# Substitutions in a nanobody against a twin-arginine translocation signal domain-containing protein

The target is a twin-arginine translocation signal domain-containing protein, possibly just one domain of it, and the binder is a nanobody (VHH). All structures and outcomes here are computed, and none is measured.

Target sequence: MKRREFLKKASTVATIGGVVATAGCIGGGGGLEIQSHRASSGMFGGLEIVGTAKNTSSRTLSYAQVEAVFYDSRGTQLESGFDNINNLGAGRTWEFSIPYLGFDESRVHSYEVFAR

Starting design: QVQLVESGGGLVQAGGSLRLSCAASGFTISTYHAYWYRQAPGKEREWVAAISKNGVSTRYADSVKGRFTISRDNAKNTVYLQMNSLKPEDTAVYYCNVRRVRPSGPDIAYWGQGTQVTVSA

Predicted starting complex, target first:
């Protein structure tokens, strides 16, 4: 899949029902796995990325983080955001919510999520 | 008995300050983003300020930027709005709102009943 076509597909799906971005979604940060994510424009406005992440390790994660990086239609990186949790137990799933709080929300075209 | 209760409103002269509080009971606000709205008589309710659940990110309407500060104390289950340099056009009922968008399931939101702020010339 060409890069330009990938961005078009991600943009189209993200506008209506949320998009499962594929790059960088599986964590290298000690067992945190992102299992779902989507873009939402709730009834109160504002773009946010909501989803689930699971501690797939056998240990409690003392700190877990999901970062969202946002892009415009040309692929230019915009503001990023994150959500975090302390002491996520082994095998437990965490619901994350990451608001976009940059001044240029109307430019946002796509996003990627990363477990940290 | 889930509820949000605003307090701290009142009558103040222009240029004065007030601090509003929004105390949650029956649920824990640490997993909710928090918002302040206001509504003047005969007008639509308008957004004033927002703070993310972890307290790191804030956003303000242009009309209050630089004068109002939203904050939260999750240990006290409370959200605050510090209002400085108040103007007559800030006169309104102020509402606290907390919201949680879930990856699946319904969005959850709670509203307070409001507290009156009146700014006299």
């Amino acid at each position: 899949m060409k890069r330009r076509e990938f961005l078009k597909k991600a943009s189209t799906v993200a506008t209506i029902g949320g998009v499962v971005a594929t790059a960088g979604c599986i964590g290298g940060g000690g067992g945190l796995e992102i299992q779902s994510h989507r873009a939402s424009s709730g009834m109160f406005g504002g773009l946010e990325i909501v989803g689930t992440a699971k501690n797939t390790s056998s240990r409690t994660l003392s700190y877990a983080q999901v970062e969202a990086v946002f892009y415009d239609s040309r692929g230019t990186q915009l503001e990023s955001g994150f959500d975090n949790i302390n002491n996520l137990g082994a095998g437990r799933t965490w619901e994350f919510s990451i608001p976009y709080l940059g001044f240029d929300e109307s430019r946002v075209h796509s996003y990627e999520v990363f477990a940290r | 008995q889930v509820q949000l209760v605003e307090s701290g409103g009142g009558l103040v002269q222009a240029g004065g300050s007030l601090r509003l509080s929004c105390a949650a009971s029956g649920f824990t606000i640490s997993t909710y983003h928090a918002y302040w709205y206001r509504q003047a008589p005969g007008k639509e309710r308008e957004w004033v300020a927002a703070i993310s659940k972890n307290g790191v990110s804030t956003r303000y309407a242009d009309s209050v930027k630089g004068r109002f500060t939203i904050s939260r104390d999750n240990a006290k289950n409370t959200v605050y709005l510090q209002m400085n340099s108040l103007k007559p056009e800030d006169t309104a009922v102020y509402y606290c709102n907390v919201r949680r968008v879930r990856p699946s399931g319904p969005d959850i939101a709670y509203w307070g009943q409001g507290t009156q702020v009146t700014v006299s010339a």

Numbering runs sequentially along each chain, without an antibody scheme.

The starting design lies across the target's strands and neighboring loops. In CDR1, H33 hydrogen-bonds to target S97 and rests against P99. In CDR2, K53 forms a salt bridge with target D83, while V56 and R59 meet target F82 and L101. CDR3 reaches from target F44, across E48 and V50, to R38 and E95.

Each design is compared with the reference, the best design so far.

## 1. S57Q

S57 in CDR2 only grazes target L101. The predicted binding call for S57Q is a gain. Q57 lies against target F82 and hydrogen-bonds to its backbone, probably because the longer amide can reach a strand that serine cannot. This design becomes the reference.

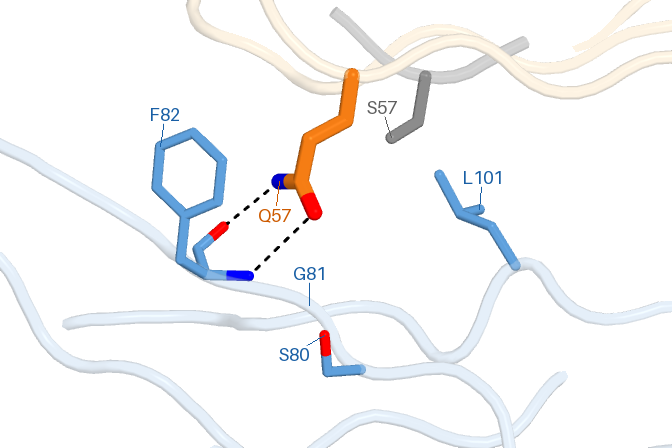
S57Q near target G81, F82 and L101, with the old side chain gray, the new one orange and target residues blue. Throughout, dashed lines are the polar contacts of just the one model drawn; the text follows the consensus of the predictions, so the two can differ.

## 2. Y35L/P103V

Y35 in CDR1 brushes target E48 and P99. P103 in CDR3 nestles against target G51, T52 and E95, with a backbone hydrogen bond to R38. The Y35L/P103V variant's modelled grip is looser than before. No reliable pose emerges. Losing proline may relax the loop, but either substitution could be responsible.

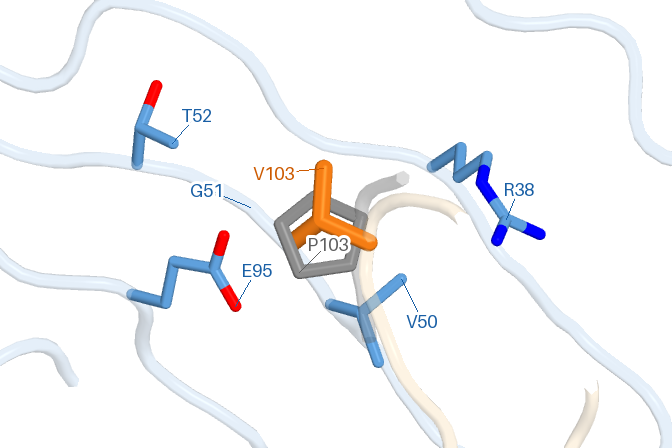
P103V near target R38, G51, T52 and E95.

## 3. R99H

R99 in CDR3 leans on target F44 and G45. With R99H, the binder is expected to bind less tightly. H99 hydrogen-bonds to target E48, but binder P103 loses its backbone bond to target R38. A rigid ring here may shift the rest of CDR3.

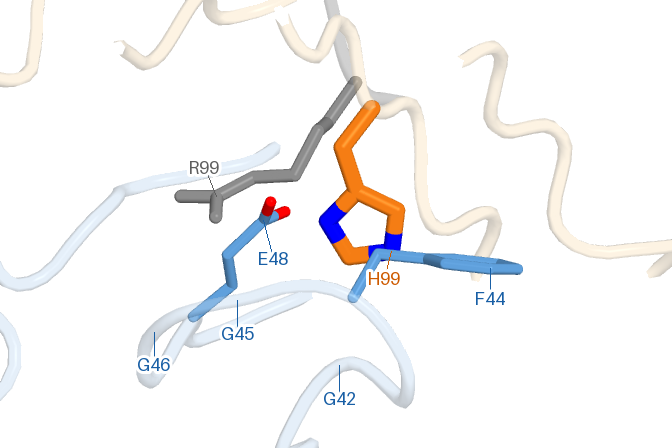
R99H near target F44, G45 and E48.

## 4. H33F

H33 hydrogen-bonds to both the side chain and backbone of target S97 and touches P99. The computed call for H33F is a large loss. The complex has no dependable pose. Phenylalanine keeps a ring but cannot make those hydrogen bonds, which is a likely cause.

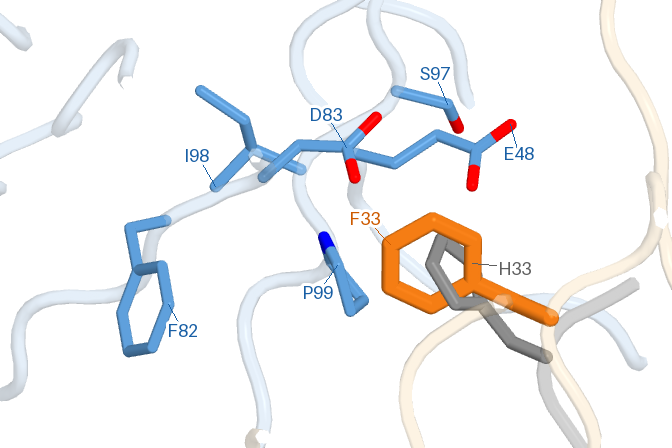
H33F near target E48, S97 and P99.

## 5. D107F

D107 in CDR3 makes only glancing contact with target S40. The D107F variant's predicted grip is about the same as before. F107 settles against target G42, while binder H33 and V101 pick up contacts with target E48 and S40. These additions seem to count for little, and the reference stays.

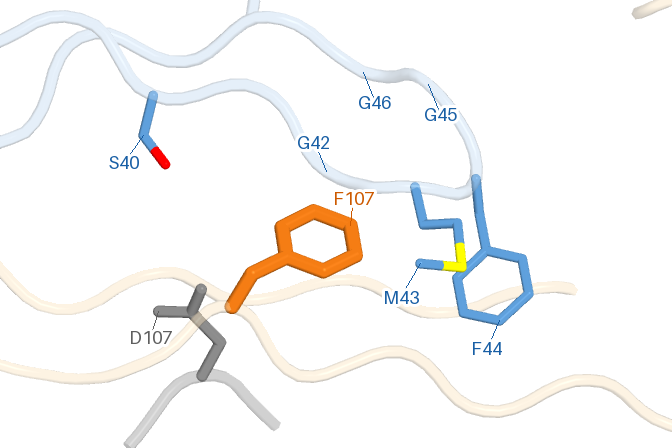
D107F near target S40, G42 and F44.

## 6. Q57R

Q57 rests against target F82 and bonds to its backbone. With Q57R, the binder is expected to bind less tightly. The pose is too uncertain to read. Arginine is longer and charged, and may not reproduce the amide's fit to the strand.

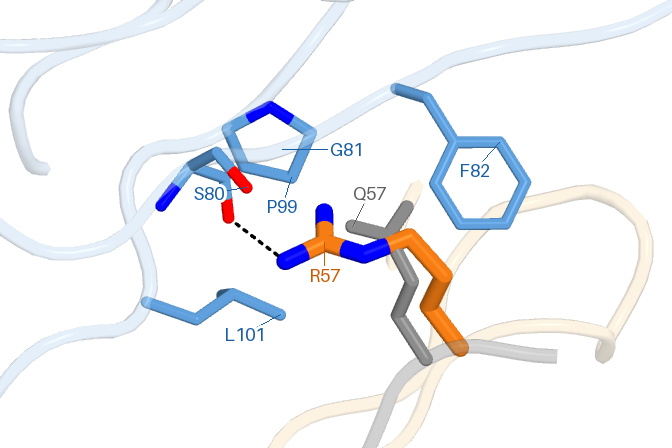
Q57R near target G81, F82 and L101.

## 7. N97W/V101R

In CDR3, N97 has no consistent contact with the target, and V101 sits against target E48 and V50. The predicted call for N97W/V101R is a gain.

R101 forms a salt bridge with target E48 and hydrogen-bonds to the S40 side chain and the backbones of S40, S41 and G46. W97 just reaches target F44. Arginine plausibly suits an acidic residue beside exposed loop backbone, though this design cannot divide the credit. Both substitutions enter the reference.

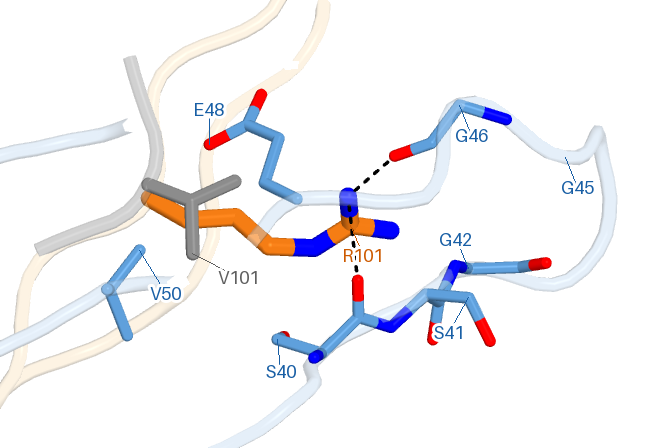
V101R near target S40, S41, G46 and E48.

## 8. H33F

In the updated reference, H33 touches target E48 and P99 and still hydrogen-bonds to S97. The H33F variant's modelled grip is far looser than before. Again no trustworthy pose appears, suggesting that the altered CDR3 cannot make up for losing this polar ring.

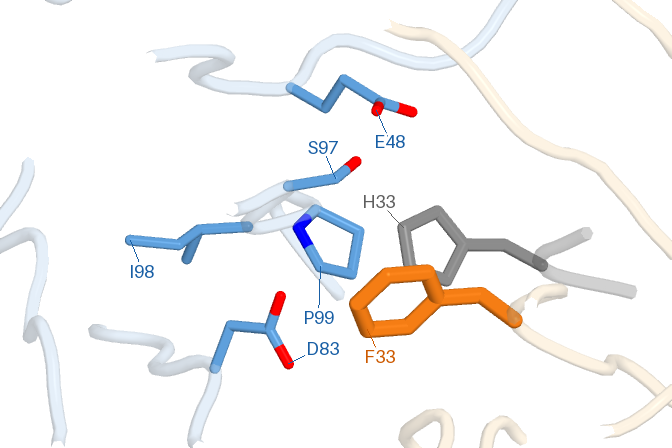
H33F near target E48, S97 and P99.

## 9. R99L/R101M

Both arginines form salt bridges with target E48. R99 also bonds to the backbone of target G45 and G46, and R101 to target S40, S41 and G46. With R99L/R101M, the binder is expected to bind less tightly.

L99 skims target E48, and M101 lies along S40, S41 and E48 without polar bonds. Binder R102 also loses its salt bridge to target E95. Removing both charges probably leaves E48 poorly partnered, but neither substitution is isolated.

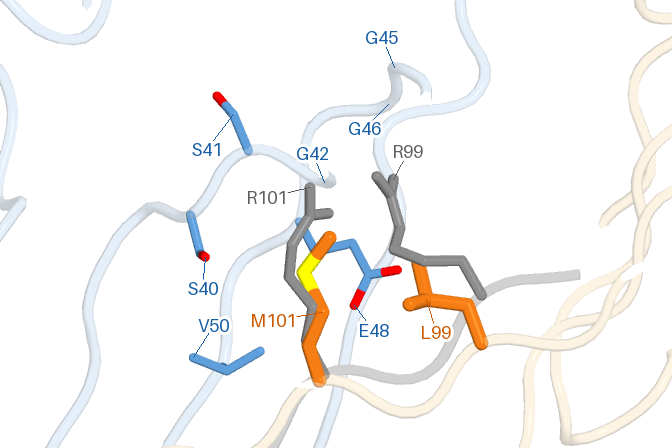
R99L and R101M near target S40, S41, G46 and E48.

## 10. A50G

A50 in CDR2 lightly touches target L101. The computed call for A50G is a large gain.

G50 is no more engaged than alanine, but its surroundings change. Binder Y35 now meets target L101, framework W47 meets target F103, and H33 presses against target S97. Binder R99 and R101 give up some loop contacts. Removing the methyl group may let the target's L101–F103 loop settle closer to the nanobody's aromatic residues. A50G is carried forward.

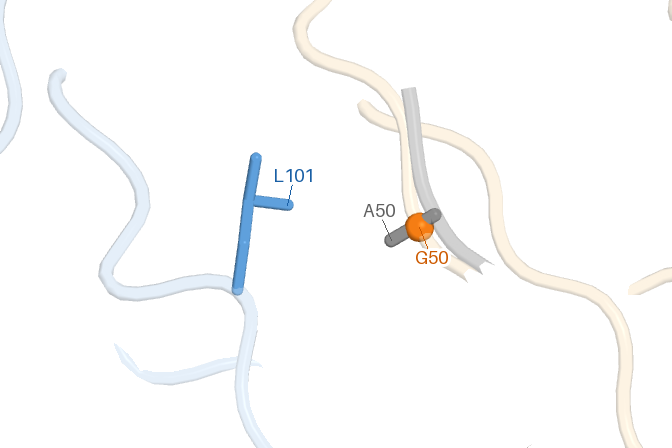
A50G near target L101.

## 11. S52Y

S52 in CDR2 sits against target P99. The S52Y variant's predicted grip is far looser than before.

Y52 touches target G81, I98, P99 and L101 and bonds to the P99 backbone. However, binder N54 loses its hydrogen bond to target N84, and V56 leaves target F82. The bulky ring seems to win its own contacts by prying away the rest of CDR2.

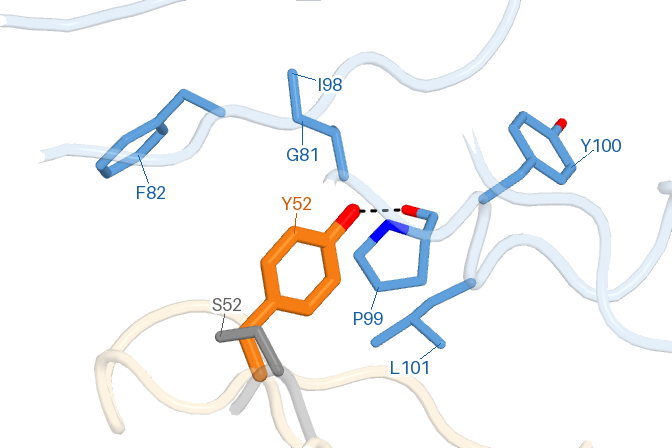
S52Y near target G81, I98, P99 and L101.

## 12. H33S

H33 hydrogen-bonds to target S97 and lies against S97 and P99. With H33S, the binder is expected to bind much less tightly. S33 scarcely reaches target E48 and P99, and binder R99 loses its salt bridge to E48. Together with H33F, this suggests that the position needs both histidine's size and its polarity.

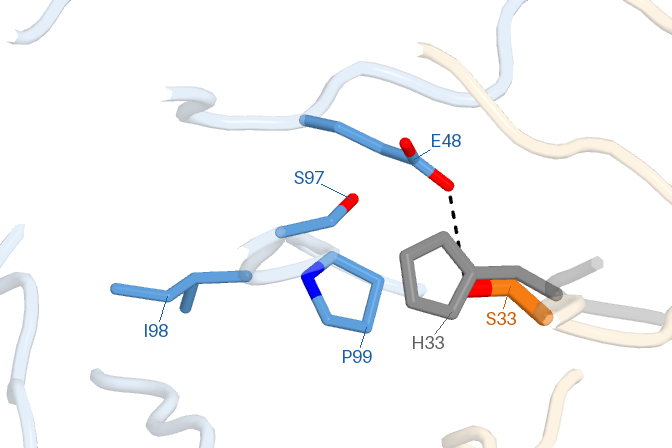
H33S near target E48, S97 and P99.

## 13. R99Y

R99 now hydrogen-bonds to target S40 and G46, touches S41 and forms a salt bridge with E48. The predicted call for R99Y is a large loss. There is no convincing pose to inspect. As with histidine, a rigid ring may fit poorly beside this glycine-rich target loop.

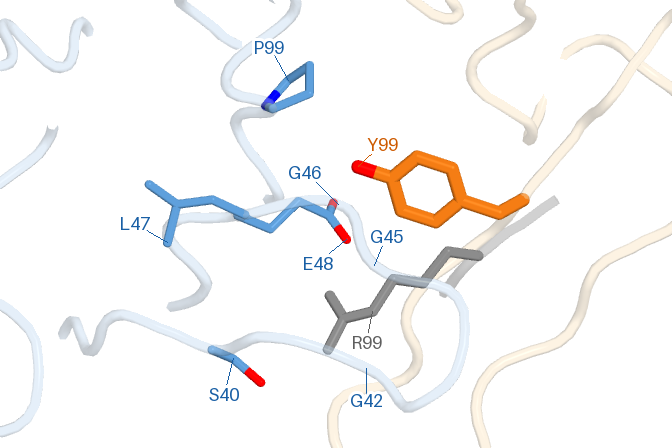
R99Y near target S40, G46 and E48.

## 14. R100K/P103L

R100 in CDR3 grazes target E48, while P103 fits against target G51, T52 and E95 and bonds to R38. The R100K/P103L variant's modelled grip is far looser than before.

K100 makes no lasting contact. L103 keeps the bond to target R38 and adds one to E95, but leaves G51 and T52 for V50. Binder R102 loses its salt bridge to target E95. Proline may hold this turn in shape, although it is never replaced alone.

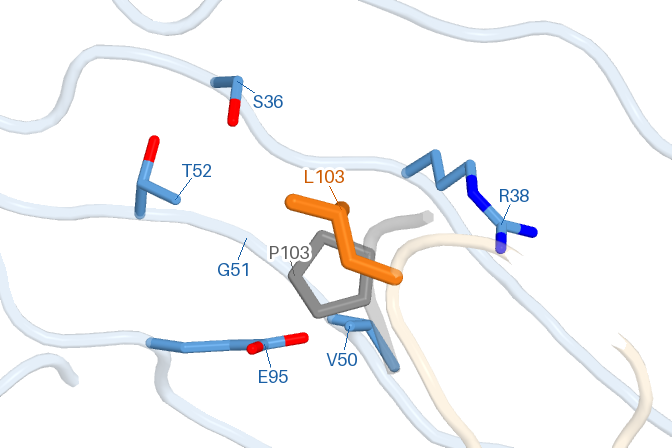
P103L near target R38, V50, G51, T52 and E95.

## 15. Y35R

Y35 rests against target L101. With Y35R, the binder is expected to bind much less tightly. R35 finds a salt bridge with target E105, but the L101 contact goes, and binder W97 leaves target G45. The charge pair apparently cannot replace an aromatic face against leucine.

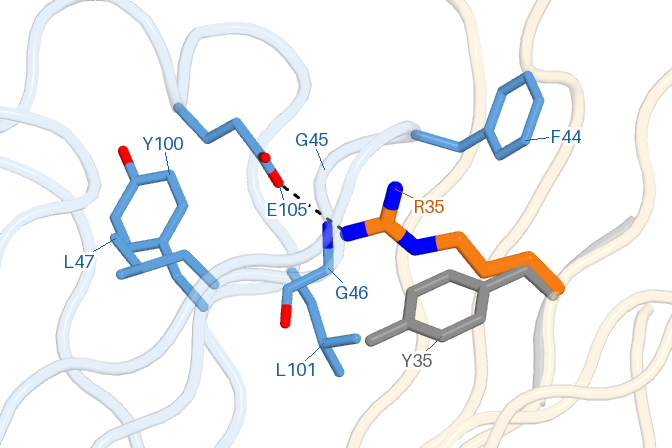
Y35R near target G45, L101 and E105.

## 16. R99L

R99 bonds to target S40 and G46 and pairs with E48. The computed call for R99L is a gain.

L99 simply lies against target G46, while binder R101 gains backbone bonds to target G45 and G46 and moves away from the like charge of target R38. One arginine may use this site better than a crowded pair. Unlike design 9, this design keeps R101, and it also carries G50. It becomes the reference.

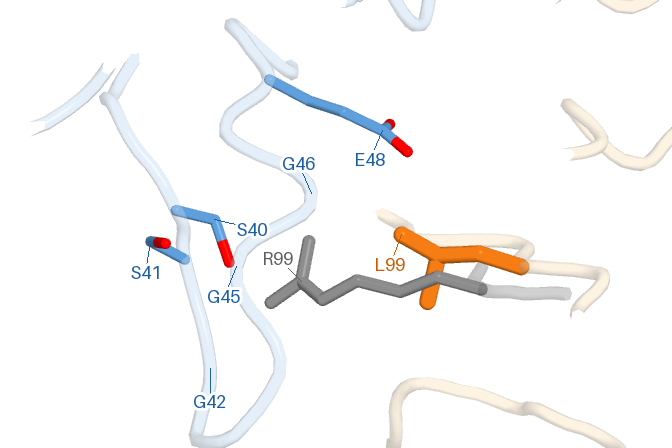
R99L near target S40, G46 and E48.

## The overall best design

Design 16 is the best, carrying A50G/S57Q/N97W/R99L/V101R. It is predicted to bind far more tightly than the starting design, with a confidently modelled interface.

Final design: QVQLVESGGGLVQAGGSLRLSCAASGFTISTYHAYWYRQAPGKEREWVAGISKNGVQTRYADSVKGRFTISRDNAKNTVYLQMNSLKPEDTAVYYCWVLRRRPSGPDIAYWGQGTQVTVSA

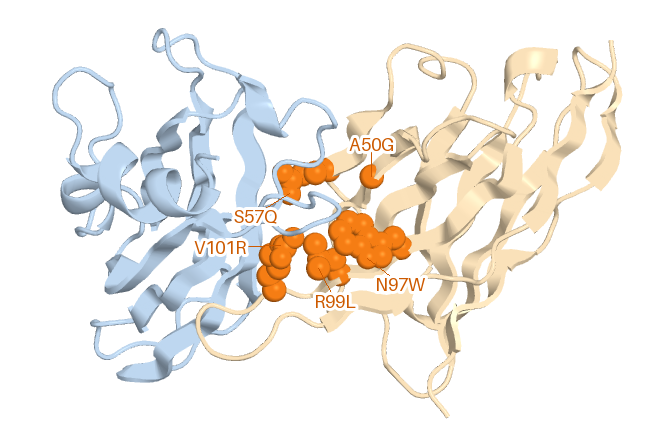
The whole final complex, with the target pale blue, the binder pale orange and side chains that differ from the start as orange spheres.

## What this target wants from a binder

Along the target's strands, the predictions favor well-fitted polar groups: binder H33 at target S97 and P99, and Q57 at the F82 backbone. Binder K53 and N54 meet target D83 and N84, and R59 pairs with target E79 and D104, though these positions are untested. Binder P103 against target G51 and T52 appears worth keeping.

At the target's L101–F103 loop, they favor aromatic Y35 and W47 with room left by glycine at binder position 50. At the target's S40–G46 loop and E48, they favor arginine at binder position 101 beside leucine at 99, with W97 and the framework's Y37 and W111 meeting target F44.

The predictions disfavor phenylalanine or serine at binder position 33, rings at 52 or 99, arginine at 35 or 57, and removing the charges at 99 and 101 together. New contacts are no guarantee of tighter predicted binding, especially when neighboring residues lose theirs.